The starting design is a 71-residue minibinder that lays its first strand alongside a strand of its target, a bacterial thioesterase.

Target sequence: MTDITPTLADYPYKVTIATRWQDNDAYGHINNVVYYGFFDTAVNRFLIEEGGLDIHNGQTVAYVVSSQCQYIAPAAYPEDIFVGLRVIKIGRSSVTYGLSVYAGENKRRVAHGQFVHVFVDRKTDKAIPIPVNVKAALESIVEVM

Starting binder: QRHYPNRTVVGVDVPRPDGRVIRIFAVLNPDGTIDRVYAADMRNGEQGDPYEVSIRDLSAETIRRLLAAAR

In silico complex, binder last:
Amino acid sequence: MTDITPTLADYPYKVTIATRWQDNDAYGHINNVVYYGFFDTAVNRFLIEEGGLDIHNGQTVAYVVSSQCQYIAPAAYPEDIFVGLRVIKIGRSSVTYGLSVYAGENKRRVAHGQFVHVFVDRKTDKAIPIPVNVKAALESIVEVM
Amino acid sequence: QRHYPNRTVVGVDVPRPDGRVIRIFAVLNPDGTIDRVYAADMRNGEQGDPYEVSIRDLSAETIRRLLAAAR
């Protein structure tokens, strides 16, 4: 299995995010750690809209137990952000996502990362199996490259 | 800029006993050591605005998790 540099079009799920003035740091660029918020937006939108996860009233939540993000180039408000999302691996209670961030009209790639969610019971923090509908949605965006 | 070129950031979510979840990020130097640490409050899977914190505020376990994520 070979990681190649994808374009936005290569991703099975995509989200467009308008940036905010406050996303810029004092040096006029989006702070590296703000990109994690973009990843959260893409992943949670997918889980809610395609997976039917009830993050407000449900007993199931997902935590990022491990993540890494590499920054390639800067981006800045007011550029739009485009996040590509795919699933790399699905476990019993965990999922590994692959994400890339593209910015601006030319959709230049500015960051990429991998995130590991573990699905847990909200009250006990114990790992639970991925809910059936969520798992089906995740399977639909598994990388086949 | 501290995010360019090719800087690596690692992050973990840390559940607190009171039910809050705090995300901790480490921006890594090229040699893999920790340069800066940030925190953000999490709410229903959404990251709040990040703020810089001292590495001295982190538990040894949190540091270990961050460095393991960097592998």
């Amino acid at each position: 299995m070979t990681d190649i540099t994808p374009t936005l079009a290569d991703y099975p799920y995509k989200v467009t995010i308008a940036t905010r003035w406050q996303d810029n740091d004092a040096y006029g660029h989006i702070n590296n750690v703000v990109y994690y918020g973009f990843f959260d937006t893409a992943v949670n939108r997918f889980l809610i809209e395609e997976g039917g996860l009830d993050i407000h009233n449900g007993q199931t939540v997902a935590y990022v137990v491990s993540s890494q993000c590499q920054y390639i180039a800067p981006a800045a408000y007011p550029e739009d952000i485009f996040v590509g999302l795919r699933v790399i691996k699905i476990g019993r209670s965990s999922v590994t996502y692959g994400l890339s961030v593209y910015a601006g009209e030319n959709k230049r790639r500015v960051a990429h990362g991998q995130f590991v969610h573990v699905f847990v019971d909200r009250k006990t923090d114990k790992a639970i199996p991925i809910p059936v509908n969520v798992k089906a949605a995740l399977e639909s965006i598994v990388e086949v490259m | 800029q501290r995010h360019y070129p090719n800087r690596t950031v690692v992050g973990v979510d840390v559940p607190r006993p009171d039910g809050r979840v705090i995300r901790i990020f480490a921006v890594l130097n090229p040699d893999g050591t920790i340069d800066r640490v940030y925190a953000a409050d999490m709410r229903n899977g959404e990251q709040g605005d990040p703020y810089e914190v001292s590495i001295r505020d982190l538990s040894a376990e949190t540091i270990r998790r961050l460095l393991a994520a960097a592998r």

Binder residues 6 to 13 make backbone hydrogen bonds with target Val64, Ser67, Cys69 and Tyr71. Beside this pairing, binder Phe25 rests on the target's helical Val33 and Tyr36, and binder Arg23 forms a salt bridge with target Asp40. Below, residues belong to the binder unless marked as the target's. All structures and outcomes here are computed predictions, with no binding measured.

## Round 1

What follows from methionine in place of Arg23 and leucine in place of Ala70?

Result: The pair is predicted to destabilize the complex, so the start remains the working design. The variant cannot be placed reliably, but methionine could not keep Arg23's salt bridge to target Asp40, a plausible cost.

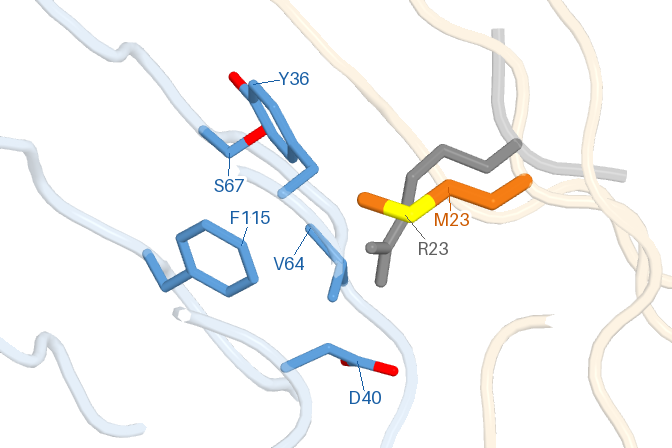
Methionine (orange) in place of Arg23 (gray), with target Tyr36 and Asp40 among the blue residues. Throughout, dashed lines are the polar contacts of just the one model drawn; the description keeps to bonds found in a majority of the models.

## Round 2

How do tyrosine in place of Gln1, serine in place of Val10 and threonine in place of Gly11 fare?

Result: The modelled interface deteriorates sharply, leaving no dependable pose. Gly11 hydrogen-bonded to target Tyr36 and Ser67, and a branched side chain may crowd that spot.

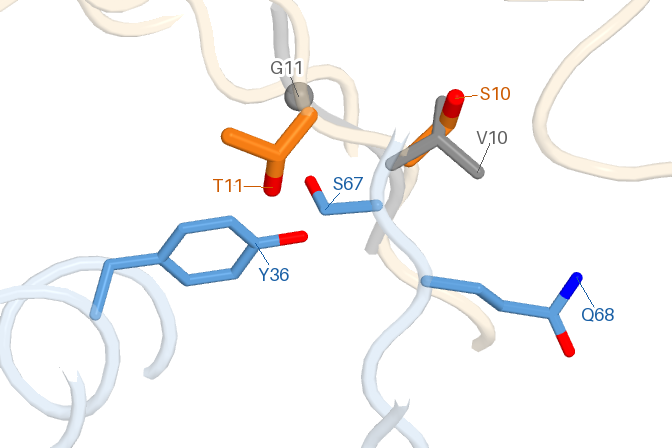
Thr11 and Ser10, overlaid on the earlier pose, near target Tyr36, Ser67 and Gln68.

## Round 3

What about lysine in place of Arg7 and leucine in place of Gly11?

Result: A weaker binder is expected, its placement uncertain. Both original residues paired with the target's backbone. Lysine preserves the charge, making leucine's bulk the likelier problem.

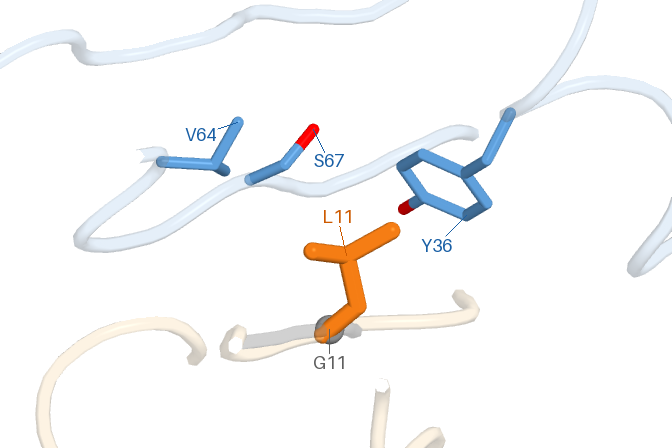
Leucine in place of Gly11, near target Tyr36, Val64 and Ser67.

## Round 4

What comes of asparagine in place of Val10 and aspartate in place of Gly11?

Result: They are predicted to be very harmful, and no trustworthy pose emerges. Val10 lay against target Gln68. Every Gly11 replacement has fared badly, suggesting little room there, though none was tested alone.

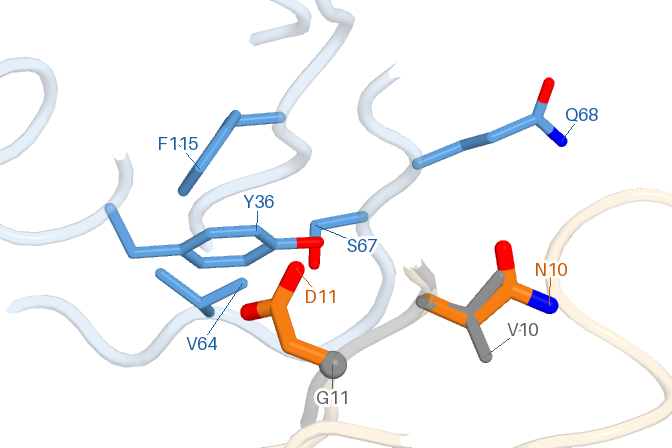
Asp11 and Asn10, overlaid on the earlier pose, near target Tyr36, Ser67 and Gln68.

## Round 5

What happens with histidine in place of Gln1, methionine in place of Glu46 and tyrosine in place of Arg65?

Result: The modelled interface improves, and this becomes the working design. On the binder's helix, Tyr65 hydrogen-bonds to the backbone of target Val65, which arginine only grazed. Binder Asn44 also gains a bond to target Arg122. These gains may outweigh the lost contacts of position 1 with target Tyr27 and of Ala69 with target Gln68. Met46 remains peripheral.

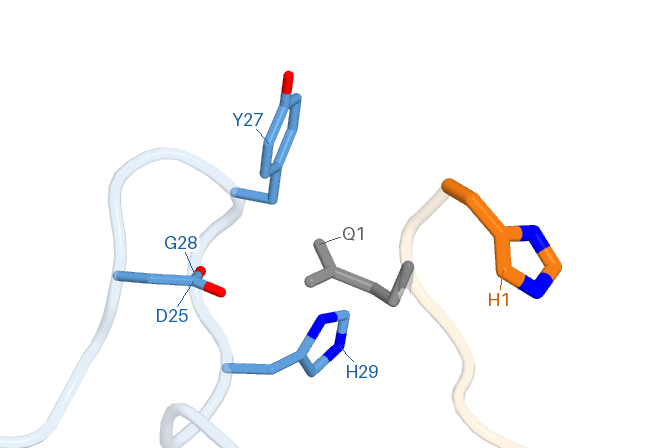
Histidine in place of Gln1, near target Asp25, Tyr27 and His29.

## Round 6

How do alanine in place of Val27 and aspartate in place of Gly45 compare?

Result: A much weaker binder is expected. The loop loses Gly45's backbone hydrogen bond to target Asn44, perhaps because it needs glycine's flexibility. Position 27 has no stable target contact either way.

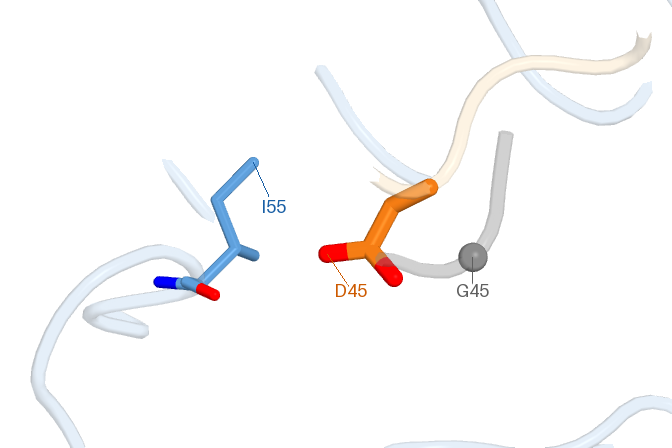
Aspartate in place of Gly45, near target Ile55.

## Round 7

What do histidine in place of Arg2 and tryptophan in place of Tyr4 do?

Result: They are predicted to destabilize the complex greatly. Both loop positions have little target contact before or after. The bond from binder Asn44 to target Arg122 disappears, but the contacts hardly explain so large an effect.

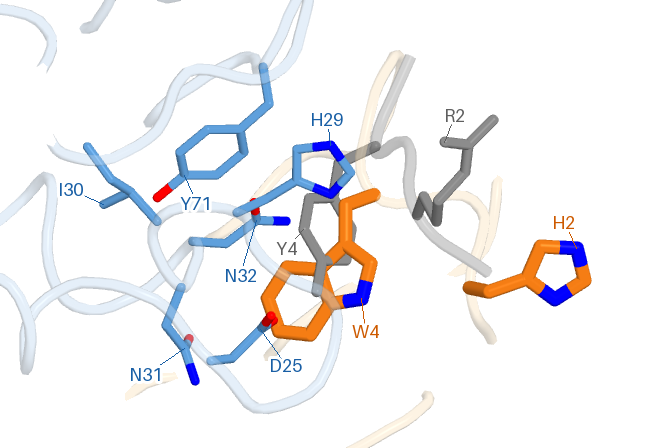
Trp4 and His2, near target Asn31, Asn32 and Tyr71.

## Round 8

What about valine in place of Arg2, glycine in place of Tyr4 and asparagine in place of Arg7?

Result: The modelled interface deteriorates. Val2 gains a backbone bond to target Asn32 and Asn7 adds packing against target Tyr71, yet Arg23 leaves target Tyr36. Glycine may also loosen the loop.

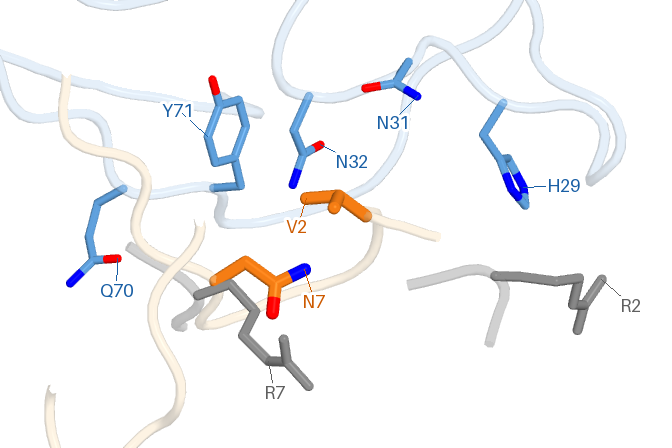
Asn7 and Val2, near target Asn32 and Tyr71.

## Round 9

What follows from serine in place of Asn6, tryptophan in place of Val9 and proline in place of Met46?

Result: The set is predicted to be very harmful, with no reliable pose. Val9 nestled against target Tyr36 and Tyr71, where tryptophan may not fit. Proline could also distort its loop.

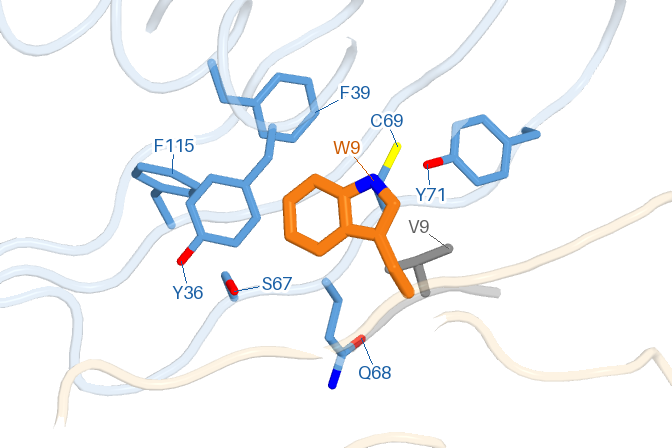
Tryptophan in place of Val9, near target Tyr36, Cys69 and Tyr71.

## Round 10

How do histidine in place of Arg7, isoleucine in place of Val9 and phenylalanine in place of Pro15 fare?

Result: This variant is expected to be a weaker binder. The strand pairing survives and Phe15 additionally reaches target Asp125, but position 9 trades target Tyr71 for target Asn32, possibly a poorer fit.

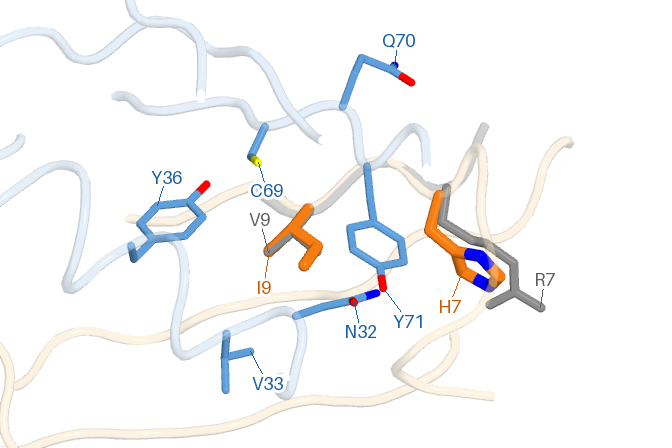
Ile9 and His7, near target Asn32, Tyr36 and Tyr71.

## Round 11

What comes of serine in place of Arg2, tyrosine in place of Met42 and phenylalanine in place of Asn44?

Result: Together they are predicted to be harmful. Ser2 and Tyr42 gain hydrogen bonds to target Asn32 and Asp40, respectively. Phe44, however, only leans on target Arg122, and losing asparagine's hydrogen bond there may offset those gains.

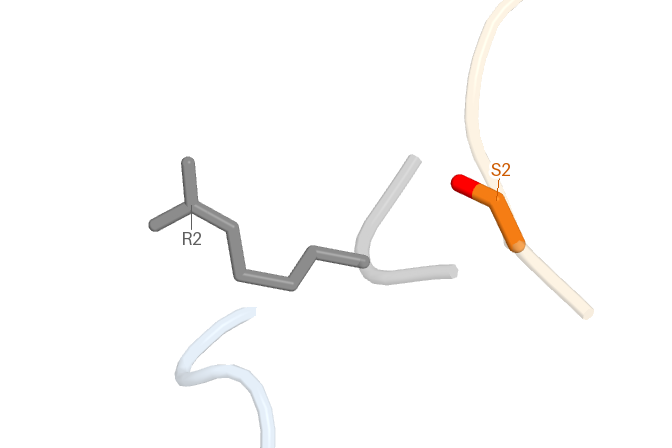
Serine in place of Arg2, with the old binder overlaid on the new pose and no target residue close enough to draw.

## Round 12

What happens with arginine in place of Pro5 and valine in place of Thr8?

Result: The modelled interface deteriorates. Valine keeps the packing against target Gln68 but lacks threonine's hydroxyl, and the hydrogen bond to target Gln70 goes. Removing proline may also slacken the loop.

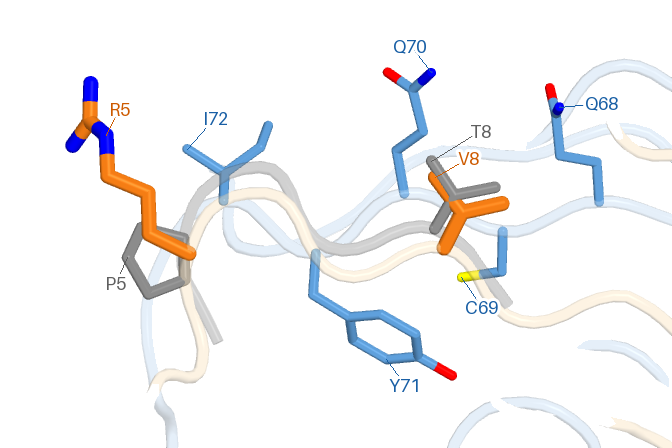
Val8 and Arg5, near target Gln68, Gln70 and Ile72.

## Round 13

What do methionine in place of Gln47 and valine in place of Ala70 do?

Result: They are predicted to be harmless but offer no clear gain, so the working design stands. Met47 exchanges hydrogen bonds to target Val33 and Asp40 for packing against target Tyr36, perhaps an even trade. Val70 makes no lasting contact.

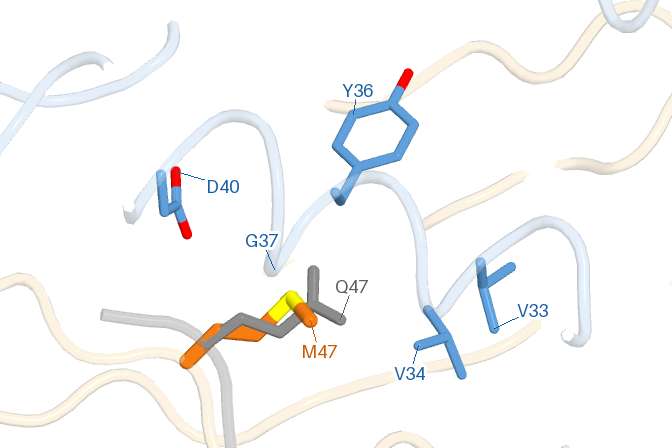
Methionine in place of Gln47, near target Val33, Tyr36 and Asp40.

## Round 14

What about methionine in place of Phe25, tryptophan in place of Met46 and glutamate in place of Pro50?

Result: The combination is predicted to destabilize the complex. Positions 25 and 50 keep their partners, and Trp46 settles on target Gly37 and Asp40. Thr8, Arg23 and binder Asn44 all lose contacts, so the bulky ring may displace the binder.

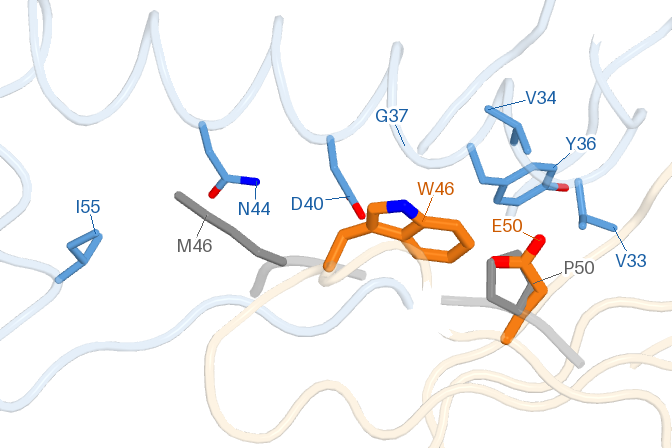
Trp46 and Glu50, near target Val33, Gly37 and Asp40.

## Round 15

How do asparagine in place of Arg7 and alanine in place of Val10 compare?

Result: A weaker binder is expected. Asn7 retains the backbone bond to target Tyr71, but alanine seems too short to cover target Gln68, and Thr8 loses its packing there too.

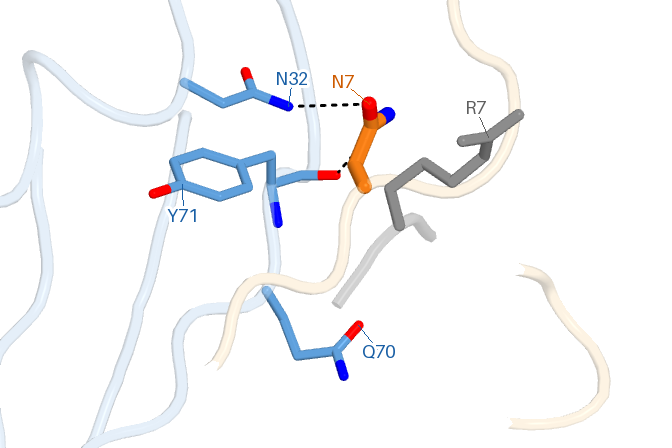
Asparagine in place of Arg7, near target Asn32, Gln70 and Tyr71.

## Round 16

What follows from glutamate in place of Arg2 and methionine in place of Phe25?

Result: The modelled interface improves greatly, and both edits enter the working design. Met25 still covers target Val33 and Tyr36, while Val9 gains packing against target Val33, and Met46 against target Asn44. Glu2 sits near the like-charged target Asp25, which looks unfavorable. Flexible methionine may therefore be what helps the binder settle, though it is never tested alone and did not rescue round 14.

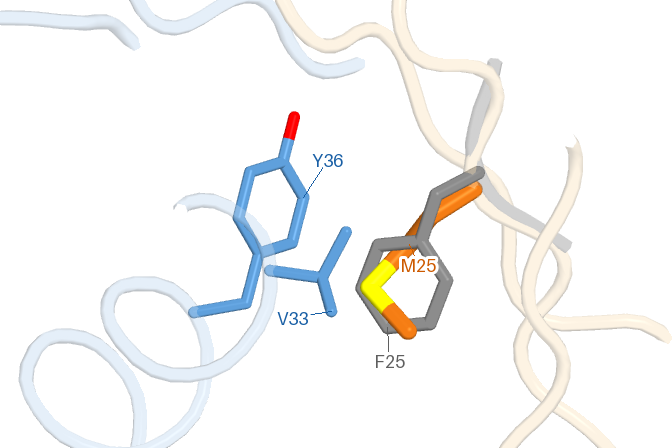
Methionine in place of Phe25, near target Val33 and Tyr36.

## Round 17

What comes of leucine in place of Glu2, tyrosine in place of Gln47 and glutamate in place of Asp49?

Result: These edits are predicted to be very harmful. Tyr47 loses the backbone bond to target Asp40, and nearby Gly45 loses its bond to target Asn44, suggesting that the ring disturbs this loop. Leu2 and Glu49 only skim the target.

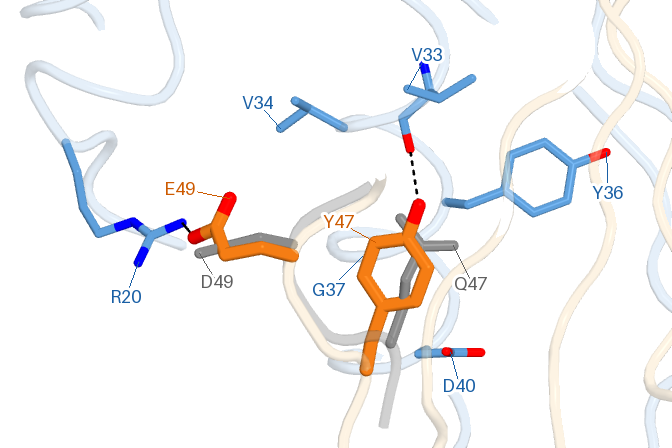
Tyr47 and Glu49, near target Arg20, Tyr36 and Asp40.

## Round 18

How do serine in place of Glu2 and leucine in place of Ala69 fare?

Result: The pair is predicted to stabilize the complex and is kept. Ser2 removes the like charge near target Asp25 and makes a backbone hydrogen bond to target Asn32. Leu69 packs against target Ser66, which alanine scarcely reached. Either edit could be responsible.

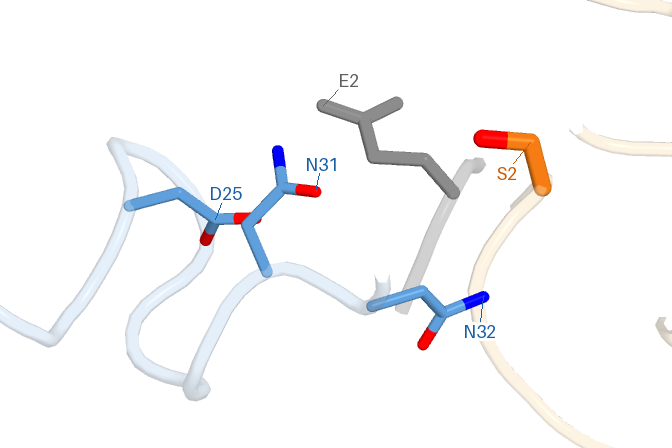
Serine in place of Glu2, near target Asp25, Asn31 and Asn32.

## What the target wants

The best design carries the edits of rounds 5, 16 and 18 and is expected to be a much stronger binder than the start.

Final binder: HSHYPNRTVVGVDVPRPDGRVIRIMAVLNPDGTIDRVYAADMRNGMQGDPYEVSIRDLSAETIRYLLALAR

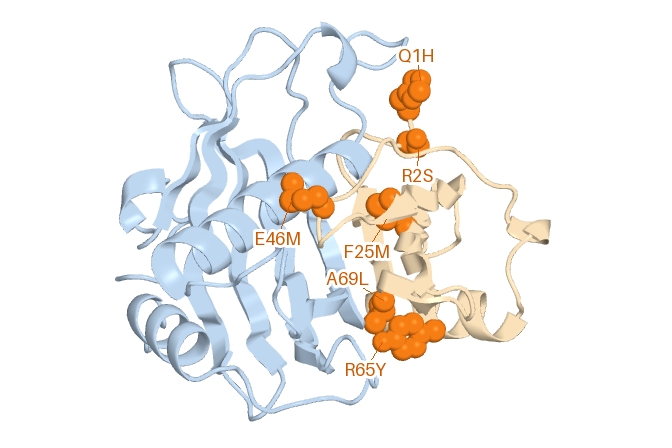
The final complex, with the target pale blue, the binder pale orange and side chains that differ from the start as orange spheres.

The predictions favor a binder strand whose backbone pairs with the target at positions 7, 9, 11 and 13. Compact side chains seem to suit it: Thr8 and Val10 against target Gln68, Val9 against target Tyr36 and Tyr71, and glycine at 11.

Over the target's helix, they favor hydrophobic Met25, positively charged Arg23 opposite target Asp40, and a loop in which Gly45 and Gln47 hydrogen-bond while Met46 packs. Small Ser2 bonds to target Asn32, and the longer Tyr65 and Leu69 let the binder's helix reach the target's strand.

They disfavor larger residues at 9 and 11, loss of the charge at 23, aspartate at 45 and bulky rings at 4, 44, 46 or 47. Because edits always came in groups, each of these preferences remains an inference.